# A nanobody against a DUF2922 domain-containing protein

The surface this nanobody covers is made mostly of β-strands, where aromatic and other nonpolar side chains lie among charged ones. It belongs to a DUF2922 domain-containing protein from Bacillaceae. All structures and binding effects described here are computed, and none is measured.

Target sequence: MSKYKINYFFEKEFSVSRPIEVESISEAIQDAKDQEGMIEFTGDDGVFYRFDTKDIKLVTITEA

Starting nanobody: QVQLQESGGGLVQAGGSLRLSCAASGRGASRYNMAWFRQTPGKEREFVAAINWSVSMELYADSVKGRLTISRGNAKNTVSLQMNVLKPDDTAVYYCAAMDGFDIKAPDYWGQGTQVTVSS

A model of the two together, with the target as the first chain:
Amino acid sequence: MSKYKINYFFEKEFSVSRPIEVESISEAIQDAKDQEGMIEFTGDDGVFYRFDTKDIKLVTITEA
Amino acid sequence: QVQLQESGGGLVQAGGSLRLSCAASGRGASRYNMAWFRQTPGKEREFVAAINWSVSMELYADSVKGRLTISRGNAKNTVSLQMNVLKPDDTAVYYCAAMDGFDIKAPDYWGQGTQVTVSS
């Protein structure tokens, strides 16, 4: 398992990062592509985030 | 310059519900994102929930997710906190806060607080 972050960017320079552990970057990419509707997760800061995929402007994936 | 007024606190039995409201007024009030914090005696204020007006993003402390819901209120510059399945551990003074951006560690303005007491 490797650690990645899926980074979600929004209008007005907002961004949040979702930590994920998967076997490869290909699995992280697929996870990001499969998400529809509302996204919910707890970040590394211990905060639970809830937002709509329709509000996302850009998604990047980086190594953690 | 921004004034915050909470309402809706009170005494409720465990398992019950309450709805808190907070209205923001003053110059520039509409530019601030709004949040709820709570405090029990002898502890620091803890984050409960926040809402970002621009992107309809909701933030919650992990301990309250699924039970407490932040939403826009009916009036301009108003937020609500719907509190369901209340537990005695939810007893606290609940504070409304306003913040520039989404920095929940450093709110710019605070309300005076409203007491919520959950009896067993």

Residues are numbered sequentially along each chain, not by an antibody scheme. At the start, the binder's CDR2 loop supplies most of the contacts. Its N52, V55, M57 and L59 rest on nonpolar target residues, and its E58 pairs with target R50. Framework residues Y60, D62 and K65 extend the interface, and F102 in CDR3 lies against target F14.

Each step makes substitutions in the binder and is compared with the baseline, the best design up to that point.

## Step 1: S56N

What happens when this CDR2 serine becomes asparagine?

Result: S56N is predicted to improve binding and joins the baseline. Both side chains only graze target R50, F51 and D55, but the binder's neighboring M57 gains packing against target Y49. The benefit may therefore be indirect, arising from how the loop settles.

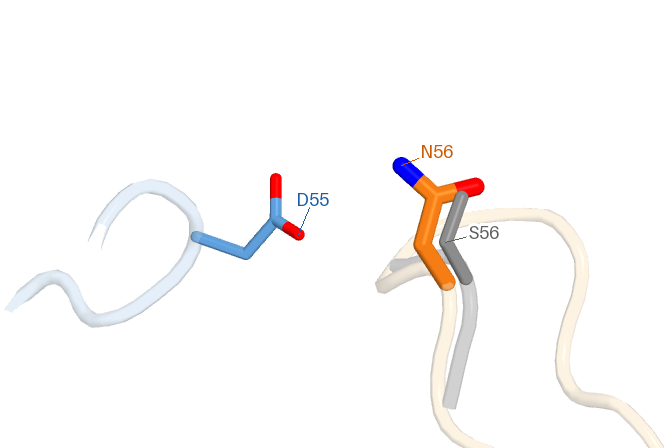
S56N near target D55, with the old side chain in gray, the new one in orange and target residues in blue. These views use one predicted model apiece and draw its polar contacts as dashes; the discussion ignores those that don't recur across predictions.

## Step 2: V55L

How does a longer nonpolar side chain fare at this CDR2 position?

Result: The modelled interaction gets weaker, so valine stays. Valine rests against both F10 and F14 of the target, whereas leucine keeps only F14. In this version of the loop, the extra length seems to cost an aromatic contact.

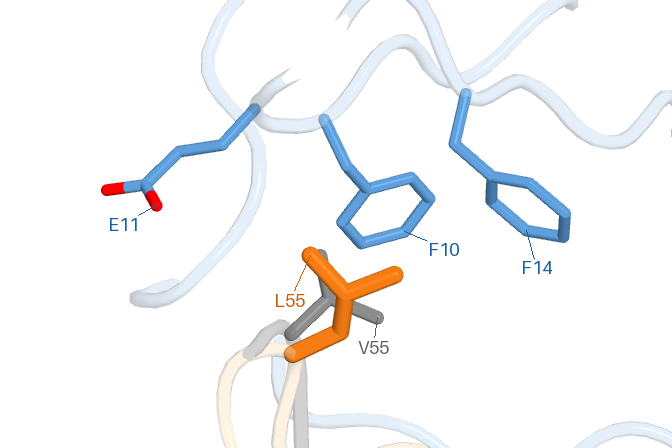
V55L with target F10, E11 and F14.

## Step 3: L59I, F102P, I104V

What follows from one substitution in CDR2 and two in CDR3?

Result: The set is predicted to impair binding severely and is dropped. I59 preserves leucine's packing on target V47 and Y49. However, P102 loses the contact with target F14, and V104 loses a faint one with V47. Reduced nonpolar coverage is a plausible cause, though no single substitution can be blamed.

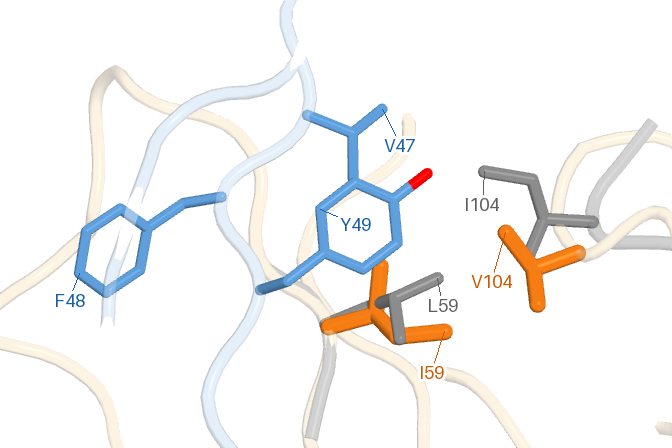
L59I and I104V with target V47, F48 and Y49.

## Step 4: W53P, V55I, N56S

How does CDR2 respond to a proline, an isoleucine and the return of serine?

Result: The modelled interaction weakens, and the baseline stands. Binder position 53 has no lasting contact either way. I55 keeps target F10 but trades F14 for D55, while S56 makes only glancing contacts. Binder M57 also leaves target Y49, so the loss of aromatic packing may matter.

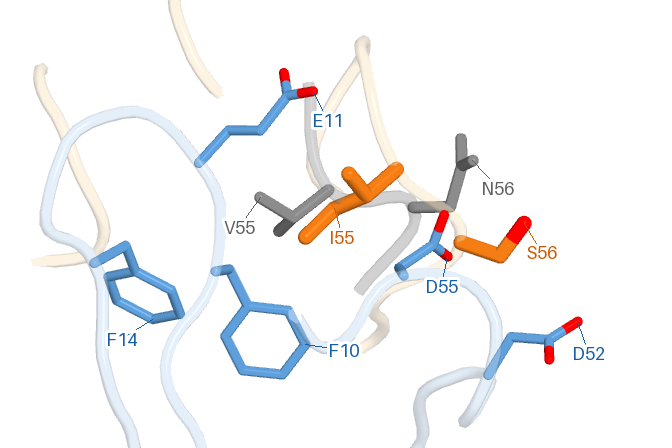
V55I and N56S with target F10, E11, F14, D52 and D55.

## Step 5: W53P, N56S, D100S

What if the same proline and serine accompany a CDR3 substitution?

Result: Predicted binding is much weaker, and none is kept. Binder positions 53 and 100 lack steady contacts before and after. S56 gains a backbone hydrogen bond with target D55, but binder V55 shifts from target F10 to D55, and binder M57 loses Y49. These shifts do not clearly explain so large a loss.

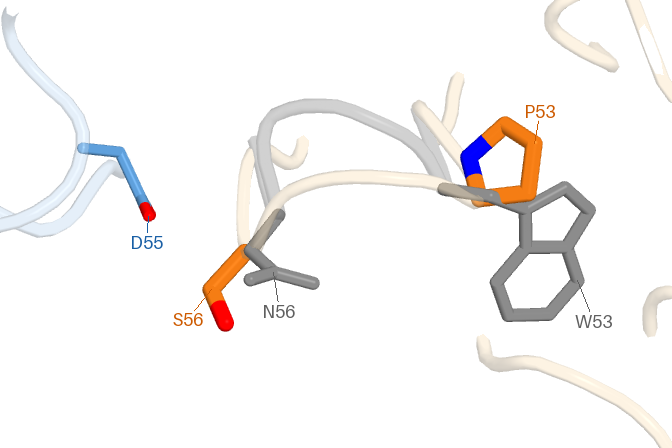
N56S and W53P with target D55.

## Step 6: N56S, L59I, F102L

What do serine at 56, isoleucine at 59 and leucine at 102 do together?

Result: They are predicted to impair binding greatly and are discarded. In the baseline, binder L59 covers target V47 and Y49, and binder F102 meets F14. The variant cannot be placed reliably on the target, so its contacts are unknown.

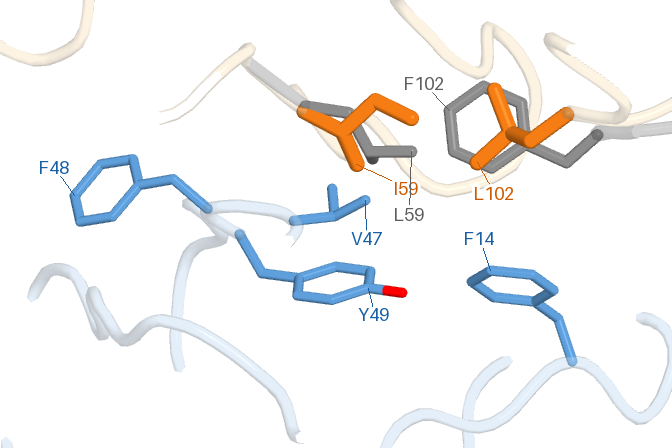
L59I and F102L with target F14, V47, F48 and Y49.

## Step 7: N56L, L59I, I104L

How does the design fare with aliphatic replacements at all three positions?

Result: The modelled interaction gets far weaker, leaving the baseline unchanged. No dependable binding geometry emerges. The set removes a polar amide near target R50 and D55 and reshapes two side chains near V47, and these effects cannot be separated.

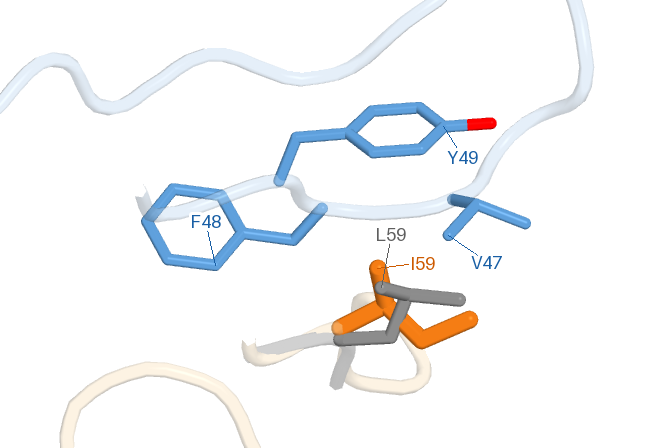
L59I with target V47, F48 and Y49.

## Step 8: M57F

What is the effect of an aromatic ring in place of this CDR2 methionine?

Result: M57F is predicted to impair binding sharply, so methionine remains. M57 nestles among target F10, F14, V16, Y49 and F51, while the variant has no trustworthy placement. A flexible chain can probably adapt to this cluster in a way that a rigid ring cannot.

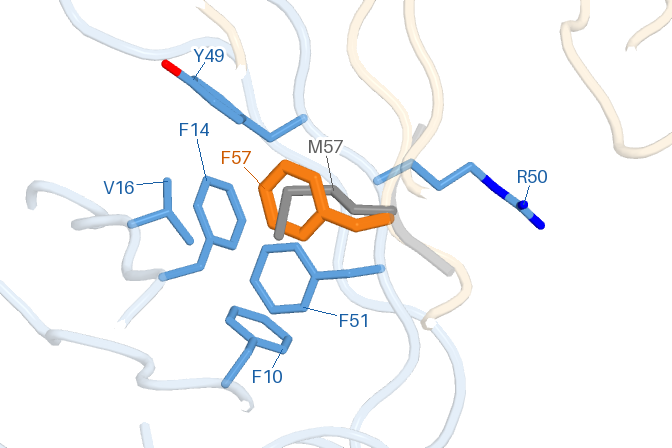
M57F with target F10, F14, V16, Y49, R50 and F51.

## Step 9: R31T, W53R, G101R

What comes of one substitution in each CDR?

Result: The modelled interaction gets stronger, and all three enter the baseline. None of these positions holds a steady target contact before or after. Instead, binder N56 gains packing and a backbone-to-backbone hydrogen bond with target D52. Binder V55 moves from target F10 to D55, and binder M57 loses Y49. CDR2 appears to settle differently, but which substitution causes this is unclear.

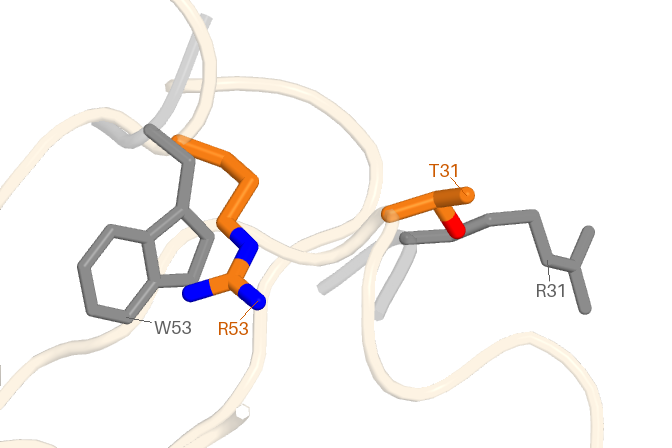
W53R and R31T, with no target residue close enough to be drawn.

## Step 10: V55L

How does leucine at 55 fare on this baseline?

Result: Here V55L is predicted to improve binding, and it is carried forward. Valine packs only on target D55, while leucine also reaches F10 and E11. Binder N56 adds packing on target M38 and another hydrogen bond to D52. Binder F102 regains target F14, although binder M57 loses V16.

The same substitution loses F10 in step 2 and recovers it here, which suggests that its value depends on how the surrounding loop sits.

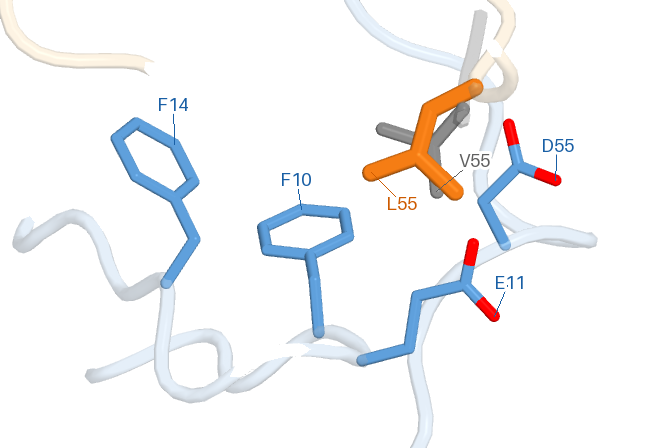
V55L with target F10, E11, F14 and D55.

## Step 11: L59F

What happens when the leucine at the end of CDR2 becomes aromatic?

Result: The modelled interaction becomes much weaker, so leucine stays. L59 lies against target V47 and Y49, but the phenylalanine variant finds no reliable position. The ring may be too bulky for that spot.

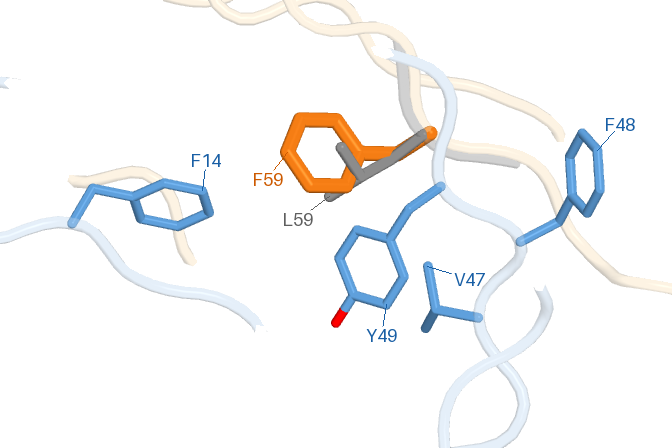
L59F with target F14, V47, F48 and Y49.

## Step 12: L59Y

What about a ring that carries a hydroxyl group?

Result: L59Y is also predicted to impair binding severely and is set aside. Again the complex is too uncertain to assign contacts. Both aromatic results suggest that target V47 and Y49 suit a smaller aliphatic partner.

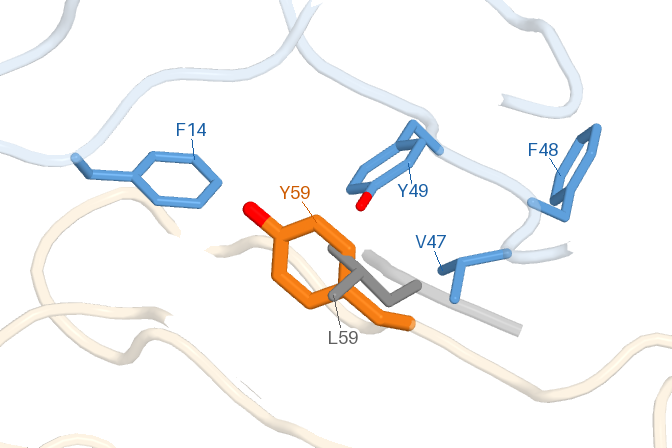
L59Y with target F14, V47, F48 and Y49.

## Step 13: N52H, R53S, R101V

What is the effect of adding a histidine and replacing two arginines?

Result: Predicted binding is essentially unchanged, and the baseline is retained. Binder positions 52 and 101 have no persistent contact in either design. S53 removes the positive charge that R53 holds near target K12, yet the set brings no net gain. Neither arginine appears essential in this combination.

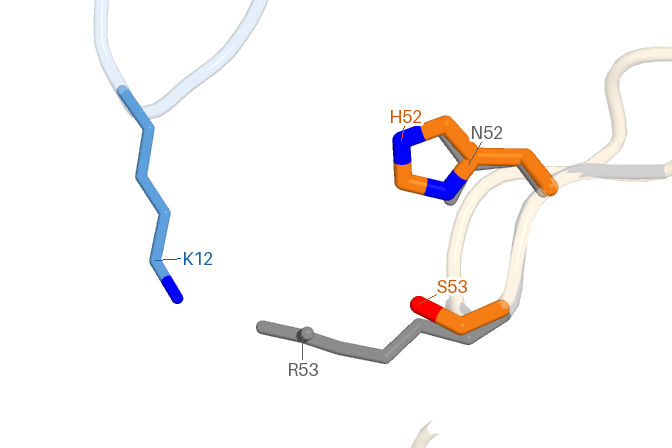
R53S and N52H with target K12.

## Step 14: M57G

What happens with no side chain at position 57?

Result: The modelled interaction weakens drastically, so M57 is kept. Methionine now packs against target F10, F14 and F51, and the glycine variant cannot be positioned with confidence. Glycine probably leaves this cluster unfilled and loosens the loop. Together with step 8, this points to a need for both size and shape.

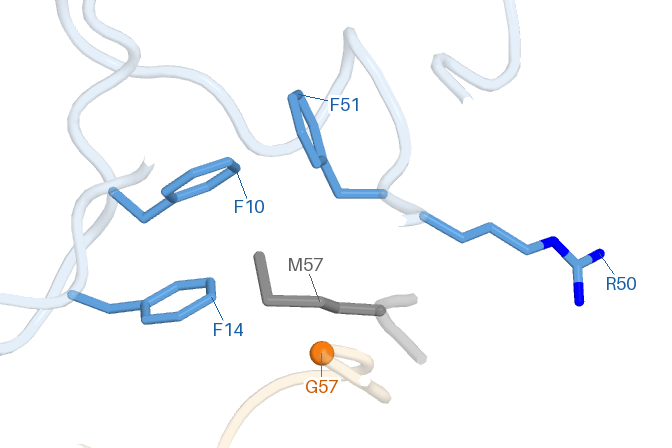
M57G with target F10, F14, R50 and F51.

## Step 15: R53E, N56R, I104V

How do two charge changes in CDR2 and a shorter CDR3 side chain play out?

Result: The trio is predicted to impair binding and is not adopted. E53 removes the like-charge pairing with target K12 but hardly reaches it. R56 keeps the backbone hydrogen bonds and forms a salt bridge with target D52, while losing asparagine's additional hydrogen bond to D52 and its packing on M38. V104 loses a slight contact with target V47. Better charge matching apparently does not offset the lost fit.

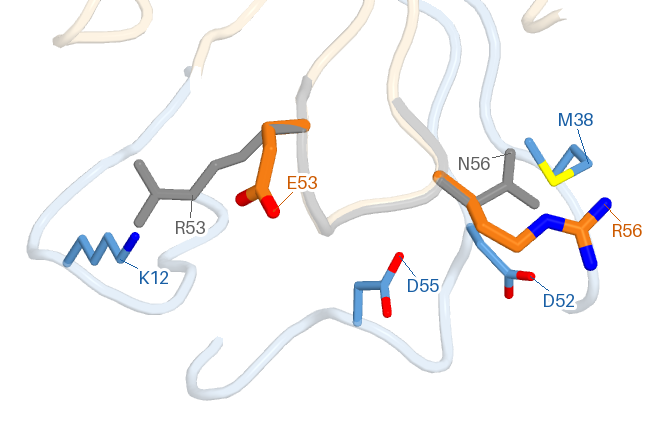
N56R and R53E with target K12, M38, D52 and D55.

## Step 16: F102I

How does isoleucine compare with phenylalanine in CDR3?

Result: The modelled interaction gets weaker, and F102 remains. Both residues pack against target F14, so the contacts alone do not explain the difference. A broad ring may simply match that aromatic partner better.

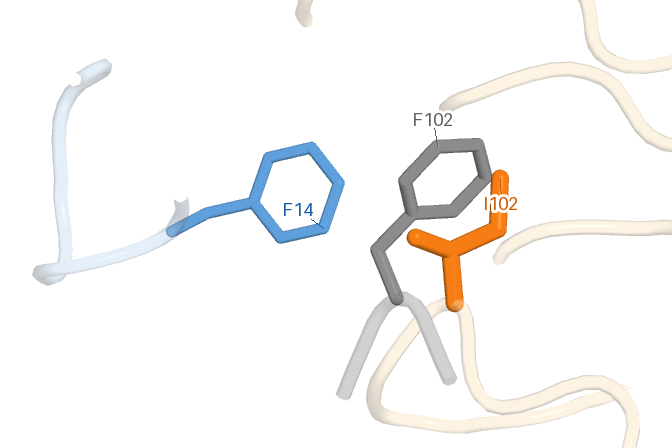
F102I with target F14.

## Step 17: L55K, N56H, E58G

What follows from placing lysine, histidine and glycine in CDR2?

Result: A large drop in binding is predicted, and the set is dropped. No credible placement is found. The substitutions put a charge where leucine meets target F10, replace the amide beside target D52 and remove the salt bridge to target R50. Any of these could contribute.

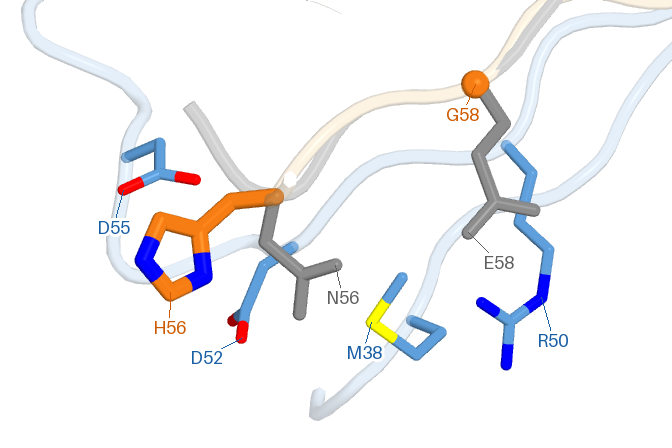
N56H and E58G laid onto the baseline's pose, with target M38, R50, D52 and D55.

## Step 18: N56L, M57V, L59F

What do three nonpolar replacements along CDR2 do?

Result: The modelled interaction is far weaker, so the baseline holds. The variant's position is unresolved. Leucine has no side-chain group to hydrogen bond with target D52, and valine has less reach than methionine toward target F10, F14 and F51. L59F is already damaging alone in step 11, so the share of the other two is unknown.

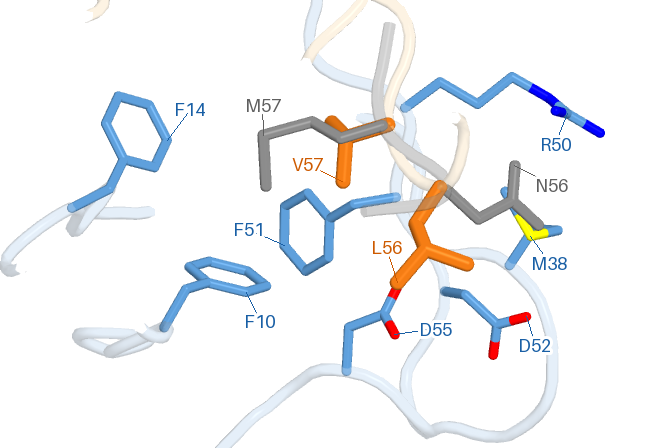
N56L and M57V laid onto the baseline's pose, with target F10, F14, M38, R50, F51, D52 and D55.

## Step 19: E58R

What happens when this CDR2 charge is reversed?

Result: E58R is predicted to impair binding greatly, and glutamate stays. E58 holds target R50 through a salt bridge and a backbone-to-backbone hydrogen bond. The variant has no dependable arrangement on the target, plausibly because repulsion between two arginines replaces the attraction.

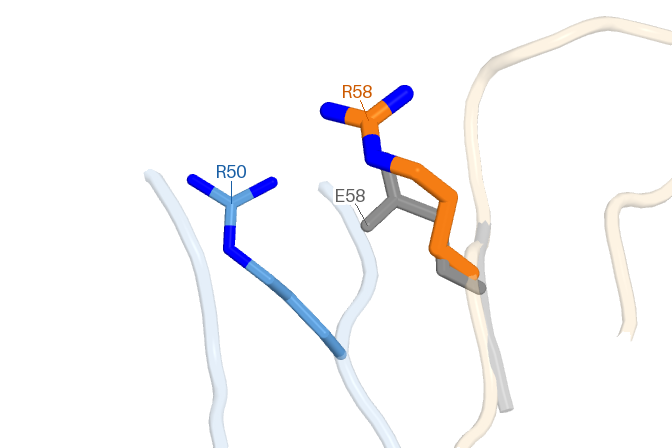
E58R laid onto the baseline's pose, with target R50.

## The resulting design

The best design is the one from step 10, carrying R31T, W53R, V55L, S56N and G101R. Its predicted binding is much stronger than that of the starting nanobody, although confidence in the modelled interface is only moderate.

Final sequence: QVQLQESGGGLVQAGGSLRLSCAASGRGASTYNMAWFRQTPGKEREFVAAINRSLNMELYADSVKGRLTISRGNAKNTVSLQMNVLKPDDTAVYYCAAMDRFDIKAPDYWGQGTQVTVSS

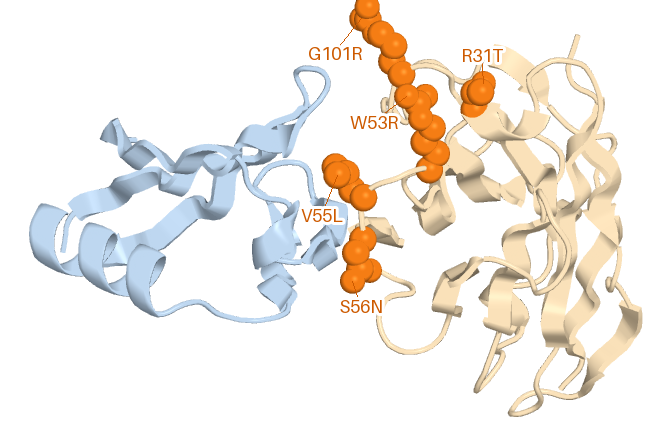
The whole final complex, with the target in pale blue, the binder in pale orange and side chains that differ from the start as orange spheres.

## What this target wants from a binder

The predictions favor a CDR2 that runs along the target's strand. Backbone hydrogen bonds join binder N56, E58 and Y60 to target D52, R50 and F48, respectively. Binder D62 and K65 add hydrogen bonds to target T42, and binder S54 adds one to target E11, though none of these three is varied here.

For nonpolar packing, the predictions favor methionine at binder position 57, among target F10, F14 and F51, and leucine at 59, against V47 and Y49. Phenylalanine is preferred at binder position 102, beside target F14. Leucine at binder position 55 helps only in the later context, where it reaches target F10. For polar contacts, they favor asparagine at 56, facing target D52, and glutamate at 58, facing target R50.

The models argue against phenylalanine or glycine at binder position 57, aromatic rings at 59, arginine at 58 and isoleucine at 102. Positions without direct contacts can still shift the predicted fit, so a substitution is best judged in the design that will carry it.